Mutations in a minibinder against a Bacteroides phosphoribosyltransferase

The binder covered a surface of this Bacteroides phosphoribosyltransferase made up of an exposed β-strand edge, a neighboring helix with both hydrophobic and basic side chains, and nearby loops and helical turns. All structures and outcomes described here were computed rather than measured, so the effects on binding may be mistaken.

Target sequence: MKEGHVVSLTAKLFSLAMSRIYTITDKKGNSILIPIPASTRDRHMQRFSYFCHLLSERTGIRNGYNAIQIESDRAELKGVRNVDKIFNLKFNPSLFSDKQVILIDDVLNSGTGFIQIKRKLIDLGAKSVIGVFLVKTKEEE

Starting binder, 93 residues: QLVFFPPDSDDLDDLDDFIDAIKSGNNPYAKLEEYEFEKNGKKARVYIIKDKKTGEVDAIIAIVLDDDDEDEDEEFLEDVVDFAVDKLEEYLQ

The two are predicted to dock like this:
């Protein structure tokens, strides 16, 4: 299996950011990377399973891919701006309790979803949560 | 497949909406610091998202602005990441 050139560069950049944040904030190796869940199990696996493995290998940061699991696909999939975006998720606190969580996503789809995930992780015992979002775009007028 | 580079315009609209809500004071939980980075004619913008009550950093967001050059400039992209984390470090003490 061979990484695509775009996936490899993206992983390199995220690894650089995560490694520096880790060095600045966590001298005891008590961090975990966690992807923000996609809407369905299949989409989530396709987007993050390999990517999180790759980031963990490059940085030495604990792989938290299974820290938040999708228990059910949503009946509506997505597309409605409902407040509760985490009702279908199972959180596994044994993986992140007392740890610094580094949350990642390819695009921040809504601040509500990010805030709900961060709040839930903290409520369940995470020591801290910081999101990292790296985006490249063409500038348009 | 992961779509960090380059996202389509619909994905960017959601991010822009989030940033605009914070800047206009319409987000009750967050505030931001905004920085620009430019080198050799290439531009990036960095946001540090902070909790409105505690001032703790919630997120860093780095947006690289491409000028239609087909080639990826890995050195510039790494410089943007380093700049973003440098700014984050200023707030972590």
């Amino acid at each position: 299996m061979k990484e695509g050139h775009v996936v490899s560069l993206t992983a390199k950049l995220f690894s650089l950011a995560m490694s520096r944040i880790y060095t600045i904030t966590d001298k005891k190796g008590n961090s975990i990377l966690i992807p923000i869940p996609a809407s369905t199990r299949d989409r989530h696996m396709q987007r993050f399973s390999y990517f999180c493995h790759l980031l963990s290998e490059r940085t030495g940061i604990r792989n938290g891919y299974n820290a938040i699991q999708i228990e059910s696909d949503r009946a509506e999939l997505k597309g409605v701006r409902n407040v509760d975006k985490i009702f279908n998720l199972k959180f596994n606190p044994s993986l992140f309790s007392d740890k610094q969580v580094i949350l990642i996503d390819d695009v921040l789809n809504s601040g509500t979803g990010f805030i709900q995930i961060k709040r839930k992780l903290i409520d369940l015992g995470a020591k801290s949560v910081i999101g990292v979002f790296l985006v490249k775009t063409k500038e348009e007028e | 497949q992961l779509v960090f580079f380059p996202p389509d315009s619909d994905d960017l609209d959601d991010l822009d909406d989030f940033i605009d809500a914070i800047k206009s004071g319409n987000n009750p939980y967050a505030k931001l610091e905004e920085y620009e980075f430019e080198k050799n004619g290439k531009k990036a913008r960095v946001y540090i998202i902070k909790d409105k009550k505690t001032g703790e950093v919630d997120a860093i967001i780095a947006i690289v602005l491409d000028d239609d050059d087909e080639d990826e400039d890995e050195e510039f992209l790494e410089d943007v990441v380093d700049f973003a984390v440098d700014k984050l470090e200023e707030y972590l003490q």

In the starting model, the binder's third strand paired with the target strand running from Gly131 to Thr137. The binder's second helix lay along the target helix bearing Leu13, Ala17 and Arg20, while its first helix covered target residues Val107 to Gly111. Each step was compared with the working design, the best obtained up to that point. Mutations always refer to the binder.

Step 1 made Asp66→Lys, in the third strand, where the aspartate formed a salt bridge with target Lys136. The variant was predicted to bind about as well as the working design and was not kept. The lysine gave up the bridge, rested against target Lys138 and preserved the backbone hydrogen bond to Thr137, suggesting that the charge pair contributed little.

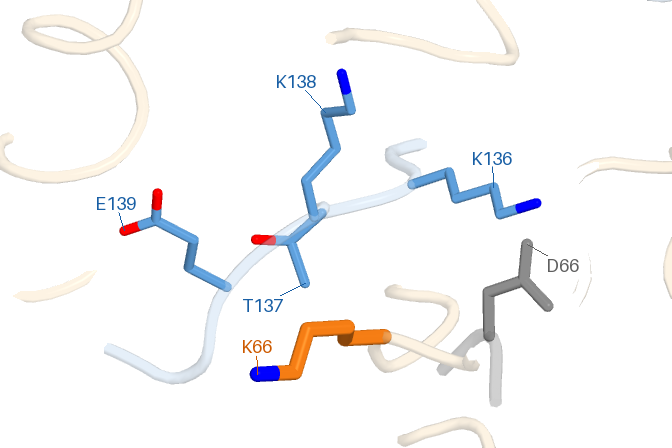
Asp66→Lys beside target Lys136, Thr137 and Lys138, with the old side chain in gray, the new one in orange and target residues in blue. Only one of the repeated predictions is pictured each time, with dashes for its possible hydrogen bonds; the discussion ignores those that don't recur across predictions.

Step 2 made Val85→Pro in the second helix, where the valine packed against target Ala17 and Arg20. The computed outcome was a large loss. Proline still touched Arg20 but no longer Ala17. Because it lacks a backbone amide hydrogen, it probably also distorted the helix.

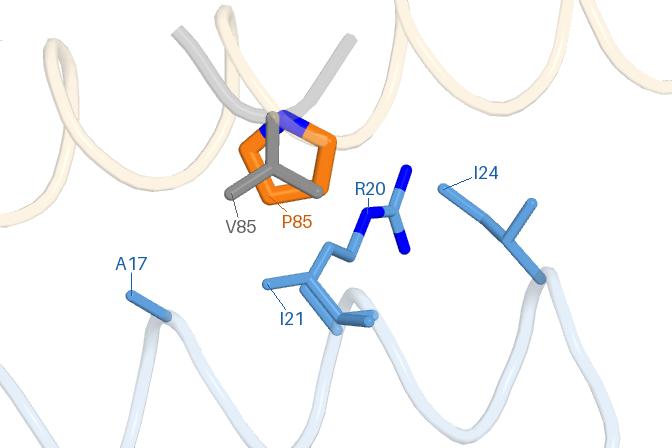
Val85→Pro with target Ala17, Arg20, Ile21 and Ile24.

Step 3 combined Gln1→Asn, Val57→Phe, Glu74→Asp and Asp82→Glu. Gln1 had no stable partner, Val57 touched target Ile130, and Glu74 and Asp82 formed salt bridges with target Lys12 and Arg20, respectively. In the model, the set seemed to hurt binding. The binder shifted, Asn1 reached target Asp106 and Leu108, and Phe57 stayed on Ile130. Both bridges disappeared, perhaps because the carboxylates now sat at different distances from the backbone, though no single mutation could be blamed.

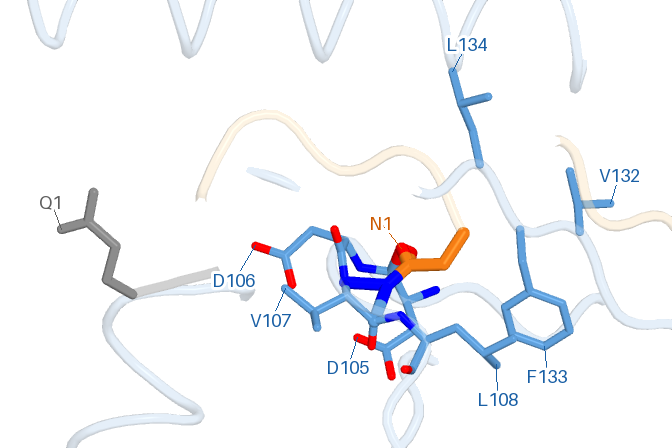
Gln1→Asn near target Asp106, Val107 and Leu108, with the old binder laid onto the new pose.

Step 4 made Pro6→Ile, at a loop residue that only grazed target Lys136. Introduced into the working design, it severely impaired predicted binding. The variant could not be placed on the target with confidence. So faint an original contact did not explain this, and the cause may have lain in the shape of the loop.

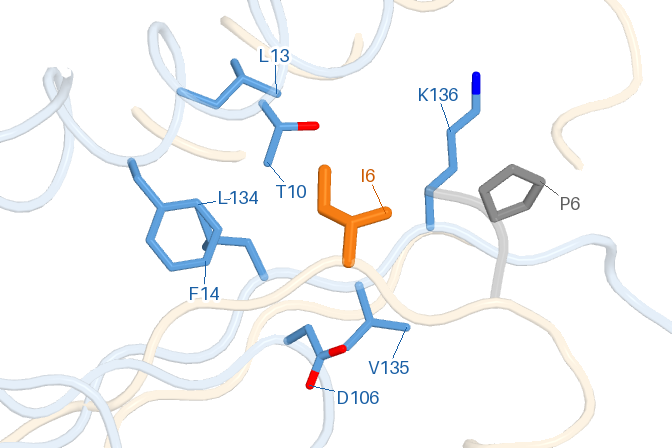
Pro6→Ile near target Leu134, Val135 and Lys136, with the variant laid onto the earlier design's pose.

Step 5 combined Leu15→Val, Phe18→Tyr, Ile60→Phe and Ala62→Val. In the first helix, Leu15 and Phe18 packed on target Leu108, and Phe18 also on Gly111. Ile60 and Ala62 belonged to the strand pairing, with Ile60 touching target Val132. The predicted effect was strongly unfavorable. The strand hydrogen bonds survived a shift in pose, and Val62 met target Leu134, but Val15 moved to Val107 and Tyr18 had no lasting contact. Lost hydrophobic cover over Leu108 was one possible cause, and crowding along the strand another.

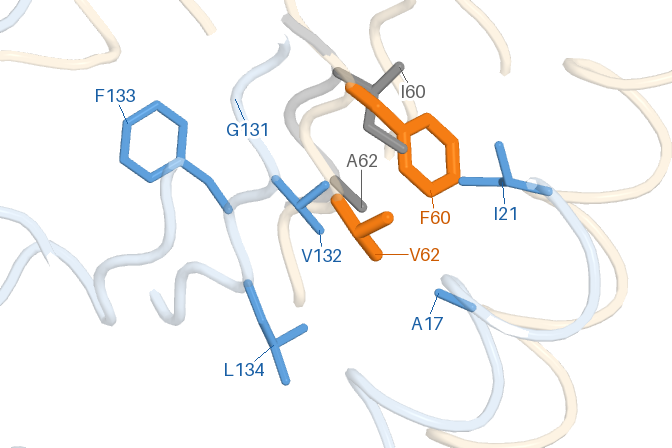
Ile60→Phe and Ala62→Val against target Gly131, Val132, Phe133 and Leu134.

Step 6 combined Pro7→Lys, Asp17→Asn, Phe18→Leu and Val57→Asn. Pro7 brushed target Val107, Asp17 had no steady partner, Phe18 covered Leu108 and Gly111, and Val57 lay on Ile130. The substitutions reduced predicted affinity. In the altered pose, Lys7 made no stable contact, Asn17 skimmed target Arg81, Leu18 touched Ser110, and the Asn57 backbone bonded to Val129. Position 18 had again left Leu108, which hinted at a role for phenylalanine without isolating it.

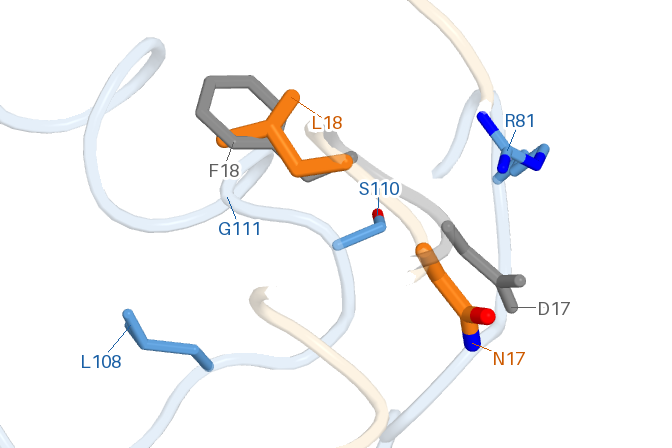
Phe18→Leu and Asp17→Asn with target Arg81, Leu108, Ser110 and Gly111.

Step 7 made Leu88→Asp in the second helix, where the leucine packed against target Ile21 and Ile130. This variant was modelled as a far weaker binder. The aspartate held neither contact, probably because a short, charged side chain is costly to bury between two isoleucines.

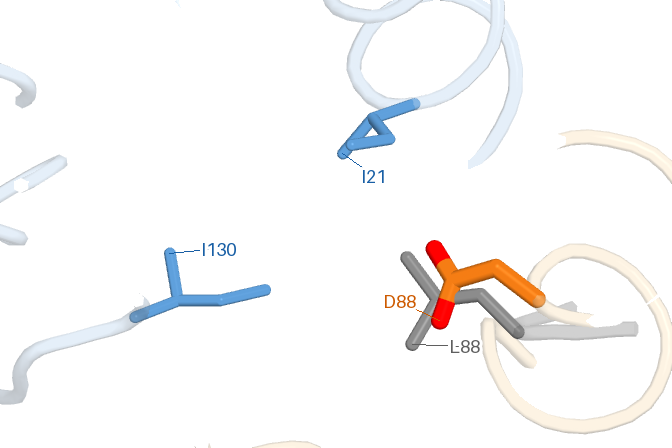
Leu88→Asp facing target Ile21 and Ile130.

Step 8 made Ile60→Leu. The isoleucine touched target Val132 and made backbone hydrogen bonds to Gly131 and Phe133. The predicted outcome was a gain, and the variant became the working design. Leucine kept the hydrogen bonds but lost the Val132 contact, while binder Asp17 and Asp69 gained salt bridges to target Arg81 and Lys138. The local contacts did not account for the gain, although moving the side chain's branch point may have let the binder settle differently.

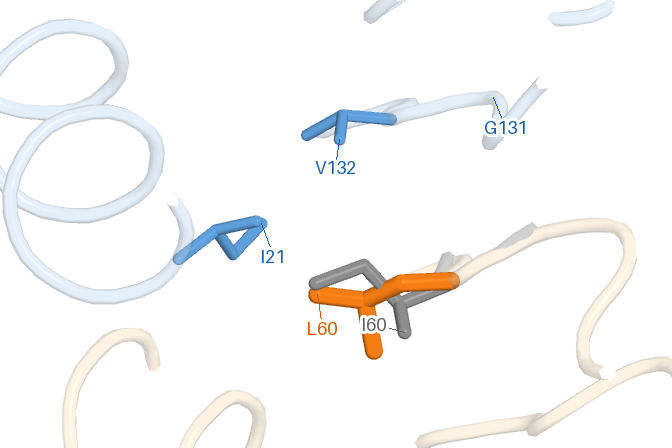
Ile60→Leu with target Ile21, Gly131 and Val132.

Step 9 made Leu65→Tyr in the third strand, where the leucine scarcely reached target Thr137 and Glu139. The mutation seemed to help binding in the model and was carried forward. Tyrosine packed against both residues and against target Glu140. Its broad ring and hydroxyl plausibly suited this polar stretch, covering more of it while remaining compatible with water.

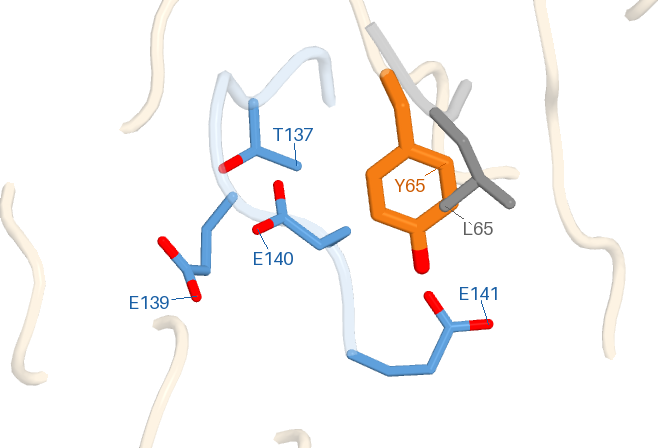
Leu65→Tyr beside target Thr137, Glu139, Glu140 and Glu141.

Step 10 made Val64→His. The valine touched target Lys136, and its backbone bonded to Val135 and Thr137. Placed in the working design, histidine impaired predicted binding. The backbone bonds remained, but the Lys136 contact vanished, and binder Phe4 came away from target Leu13, Leu134 and Val135. A rigid, polar ring may have fitted poorly beside this hydrophobic cluster.

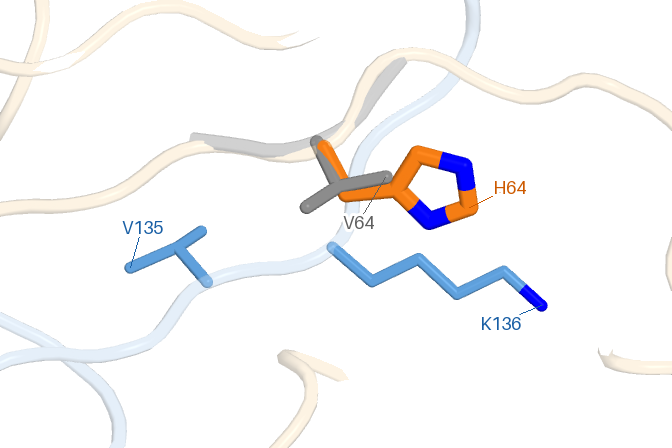
Val64→His with target Val135 and Lys136.

Step 11 made Leu15→Met, at a leucine that now packed on target Val107. The computed effect was essentially null, and the mutation was not adopted. Methionine reached both Val107 and Leu108, but the extra contact brought no evident benefit, as might be expected on exchanging similarly sized hydrophobic residues.

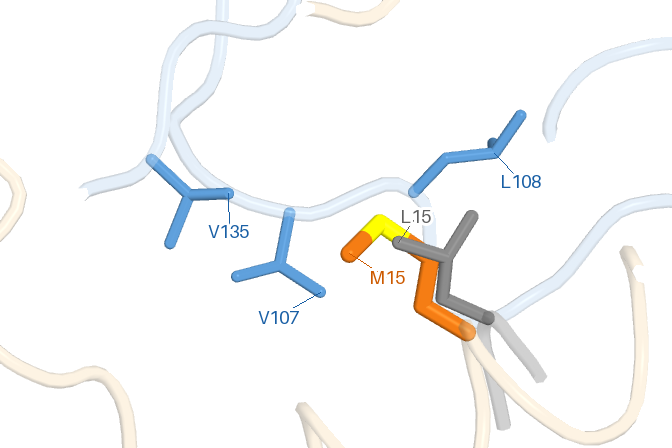
Leu15→Met with target Val107, Leu108 and Val135.

Step 12 combined Asp11→Gly, Ala62→Ser, Glu72→Val and Asp82→Glu. Asp11 lay on target Val107 and Asn109, Ala62 paired with Phe133 and Val135, Glu72 touched Leu9 and bridged to Lys136, and Asp82 bridged to Arg20. Together the substitutions lowered predicted affinity. Ser62 kept the strand pairing and Glu82 kept the bridge, but Gly11 and Val72 made only glancing contacts. Those losses, or the tendency of glycine to loosen a helix, could have been responsible.

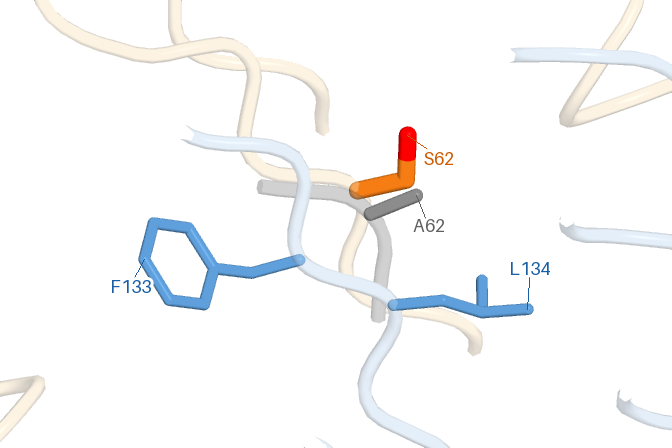
Ala62→Ser beside target Phe133 and Leu134.

Step 13 made Pro6→His, where the proline lightly touched target Lys136 and Thr137. The variant was predicted to be an equally effective binder, and the working design stayed unchanged. Histidine likewise only grazed Lys136. Proline was therefore not essential in this design, and the earlier result may have reflected the β-branched shape of isoleucine.

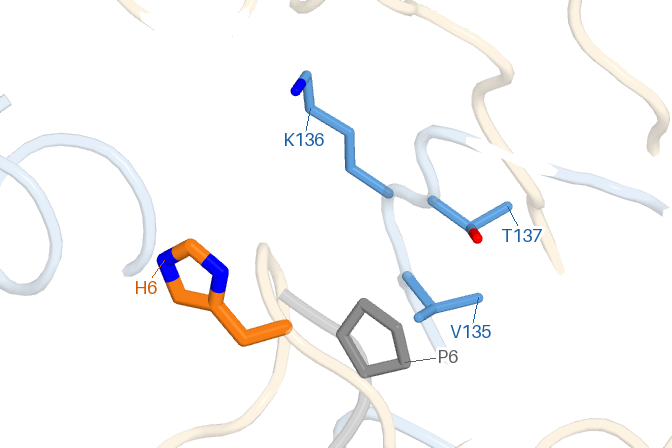
Pro6→His near target Val135, Lys136 and Thr137.

Step 14 made Asp66→Glu. By now the aspartate packed on target Lys136 without a salt bridge, and its backbone still bonded to Thr137. The modelled outcome was a wash, so aspartate was retained. Glutamate restored the bridge, while binder Asp69 lost its own to target Lys138. As in step 1, the side chain at position 66 appeared to matter little.

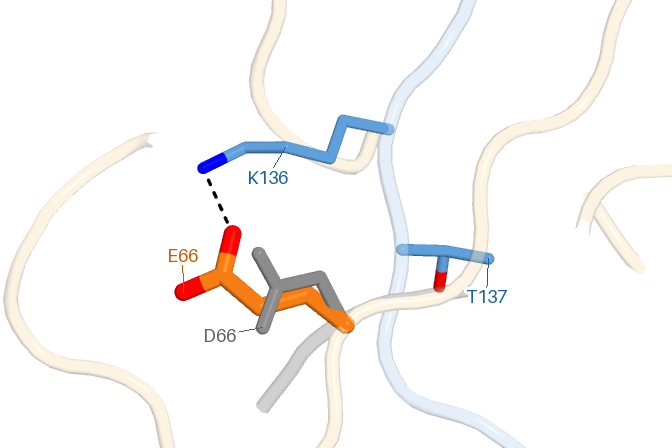
Asp66→Glu with target Lys136 and Thr137.

Step 15 combined Phe4→Trp, Arg45→Lys, Ile63→Phe and Asp67→Glu. Phe4 packed on target Leu13 and Leu134 to Lys136, with a backbone hydrogen bond to Lys136. Ile63 touched target Val135, while Arg45 and Asp67 brushed Glu141 and Lys138, respectively. The combination seemed to hurt modelled binding. Trp4 gained Thr10 but lost Val135 and the hydrogen bond, Lys45 bridged to Glu140, and Phe63 and Glu67 kept their predecessors' partners. The bulkier indole may have displaced the loop, but it was not tested alone.

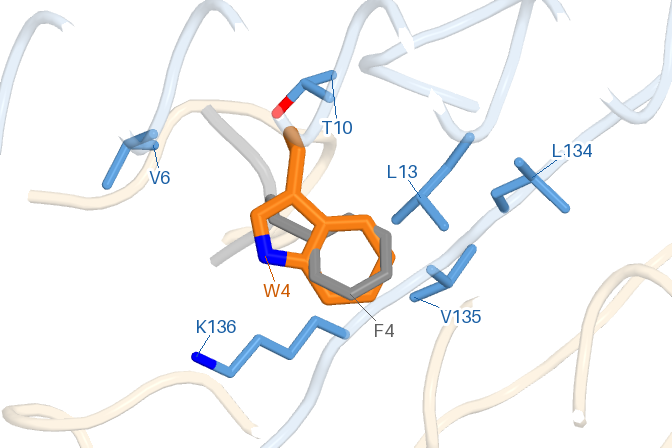
Phe4→Trp among target Thr10, Leu13, Leu134, Val135 and Lys136.

Step 16 made Val85→Gln, at the valine resting on target Ala17 and Arg20. The mutation greatly impaired predicted binding. Glutamine hydrogen-bonded to the Arg20 backbone but, like proline, lost Ala17. The site appeared to need a compact hydrophobic group that could sit against the alanine without disturbing the binder's helix.

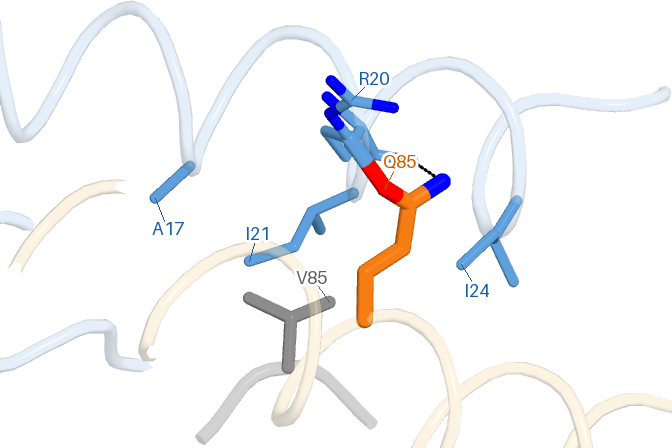
Val85→Gln with target Ala17, Arg20, Ile21 and Ile24.

Step 17 combined Gln1→Asn, Leu15→Met, Ile61→Val and Val64→Met. Gln1 skimmed target Arg47, Leu15 touched Val107, Ile61 packed on Leu108 and Phe133, and Val64 touched Lys136. The predicted effect was favorable, and all four mutations entered the working design. Asn1 had no steady partner, Met15 added Leu108, Val61 kept only Phe133, and Met64 packed on Leu134 with its strand pairing intact. Flexible, nonpolar methionine may have fitted where histidine had not. Credit could not be assigned, however, and Leu15→Met alone had been neutral.

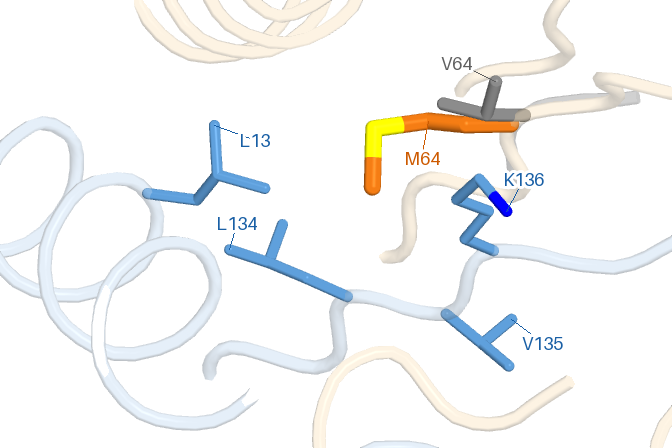
Val64→Met with target Leu13, Leu134, Val135 and Lys136.

Step 18 made Tyr65→Arg, at the tyrosine covering target Thr137 and Glu139. The substitution reduced predicted affinity and was discarded. Arginine touched Glu139 without forming a salt bridge, and it lost Thr137. Broad packing by the ring apparently counted for more here than complementary charge.

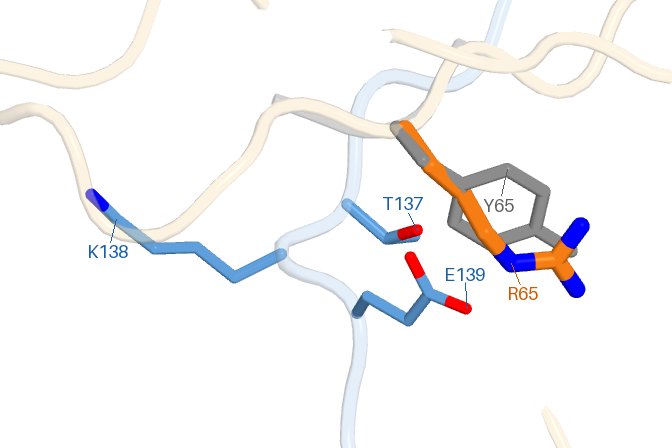
Tyr65→Arg beside target Thr137, Lys138 and Glu139.

The best design overall came from step 17 and carried Gln1→Asn, Leu15→Met, Ile60→Leu, Ile61→Val, Val64→Met and Leu65→Tyr. It was predicted to bind far better than the starting design, with a confidently modelled interface.

Final binder: NLVFFPPDSDDLDDMDDFIDAIKSGNNPYAKLEEYEFEKNGKKARVYIIKDKKTGEVDALVAIMYDDDDEDEDEEFLEDVVDFAVDKLEEYLQ

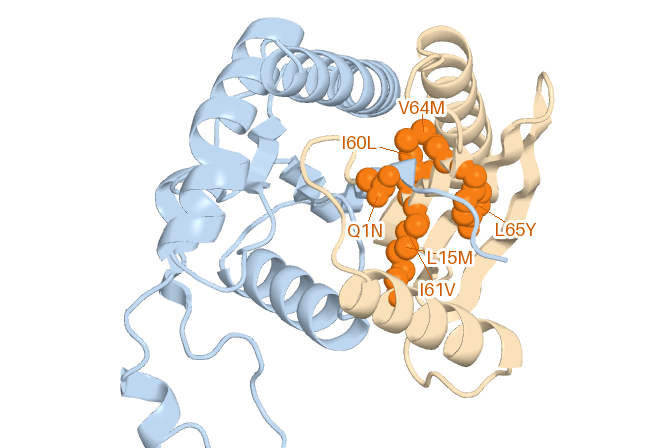
The final complex, with the target in pale blue, the binder in pale orange and side chains that differ from the start as orange spheres.

The predictions favored a binder whose residues 58 to 66 paired with the target strand from Gly131 to Thr137, although that pairing also persisted in poorer variants and was not sufficient. Along it they favored leucine at binder position 60 and tyrosine at 65, over target Thr137 and Glu139. Methionine at 64 and valine at 61 had support only as part of a group. On the second helix, they favored compact Val85 against target Ala17 and hydrophobic Leu88 against Ile21. The best model also retained binder Phe18 on target Leu108, Phe4 against Phe14 and Phe51, and acidic residues facing target Lys12, Arg20 and Lys118, none of which was tested singly.

The predictions argued against proline or glutamine at binder position 85, aspartate at 88, histidine at 64, arginine at 65 and isoleucine at 6. Position 66 tolerated either charge, and adding a salt bridge there brought no computed benefit.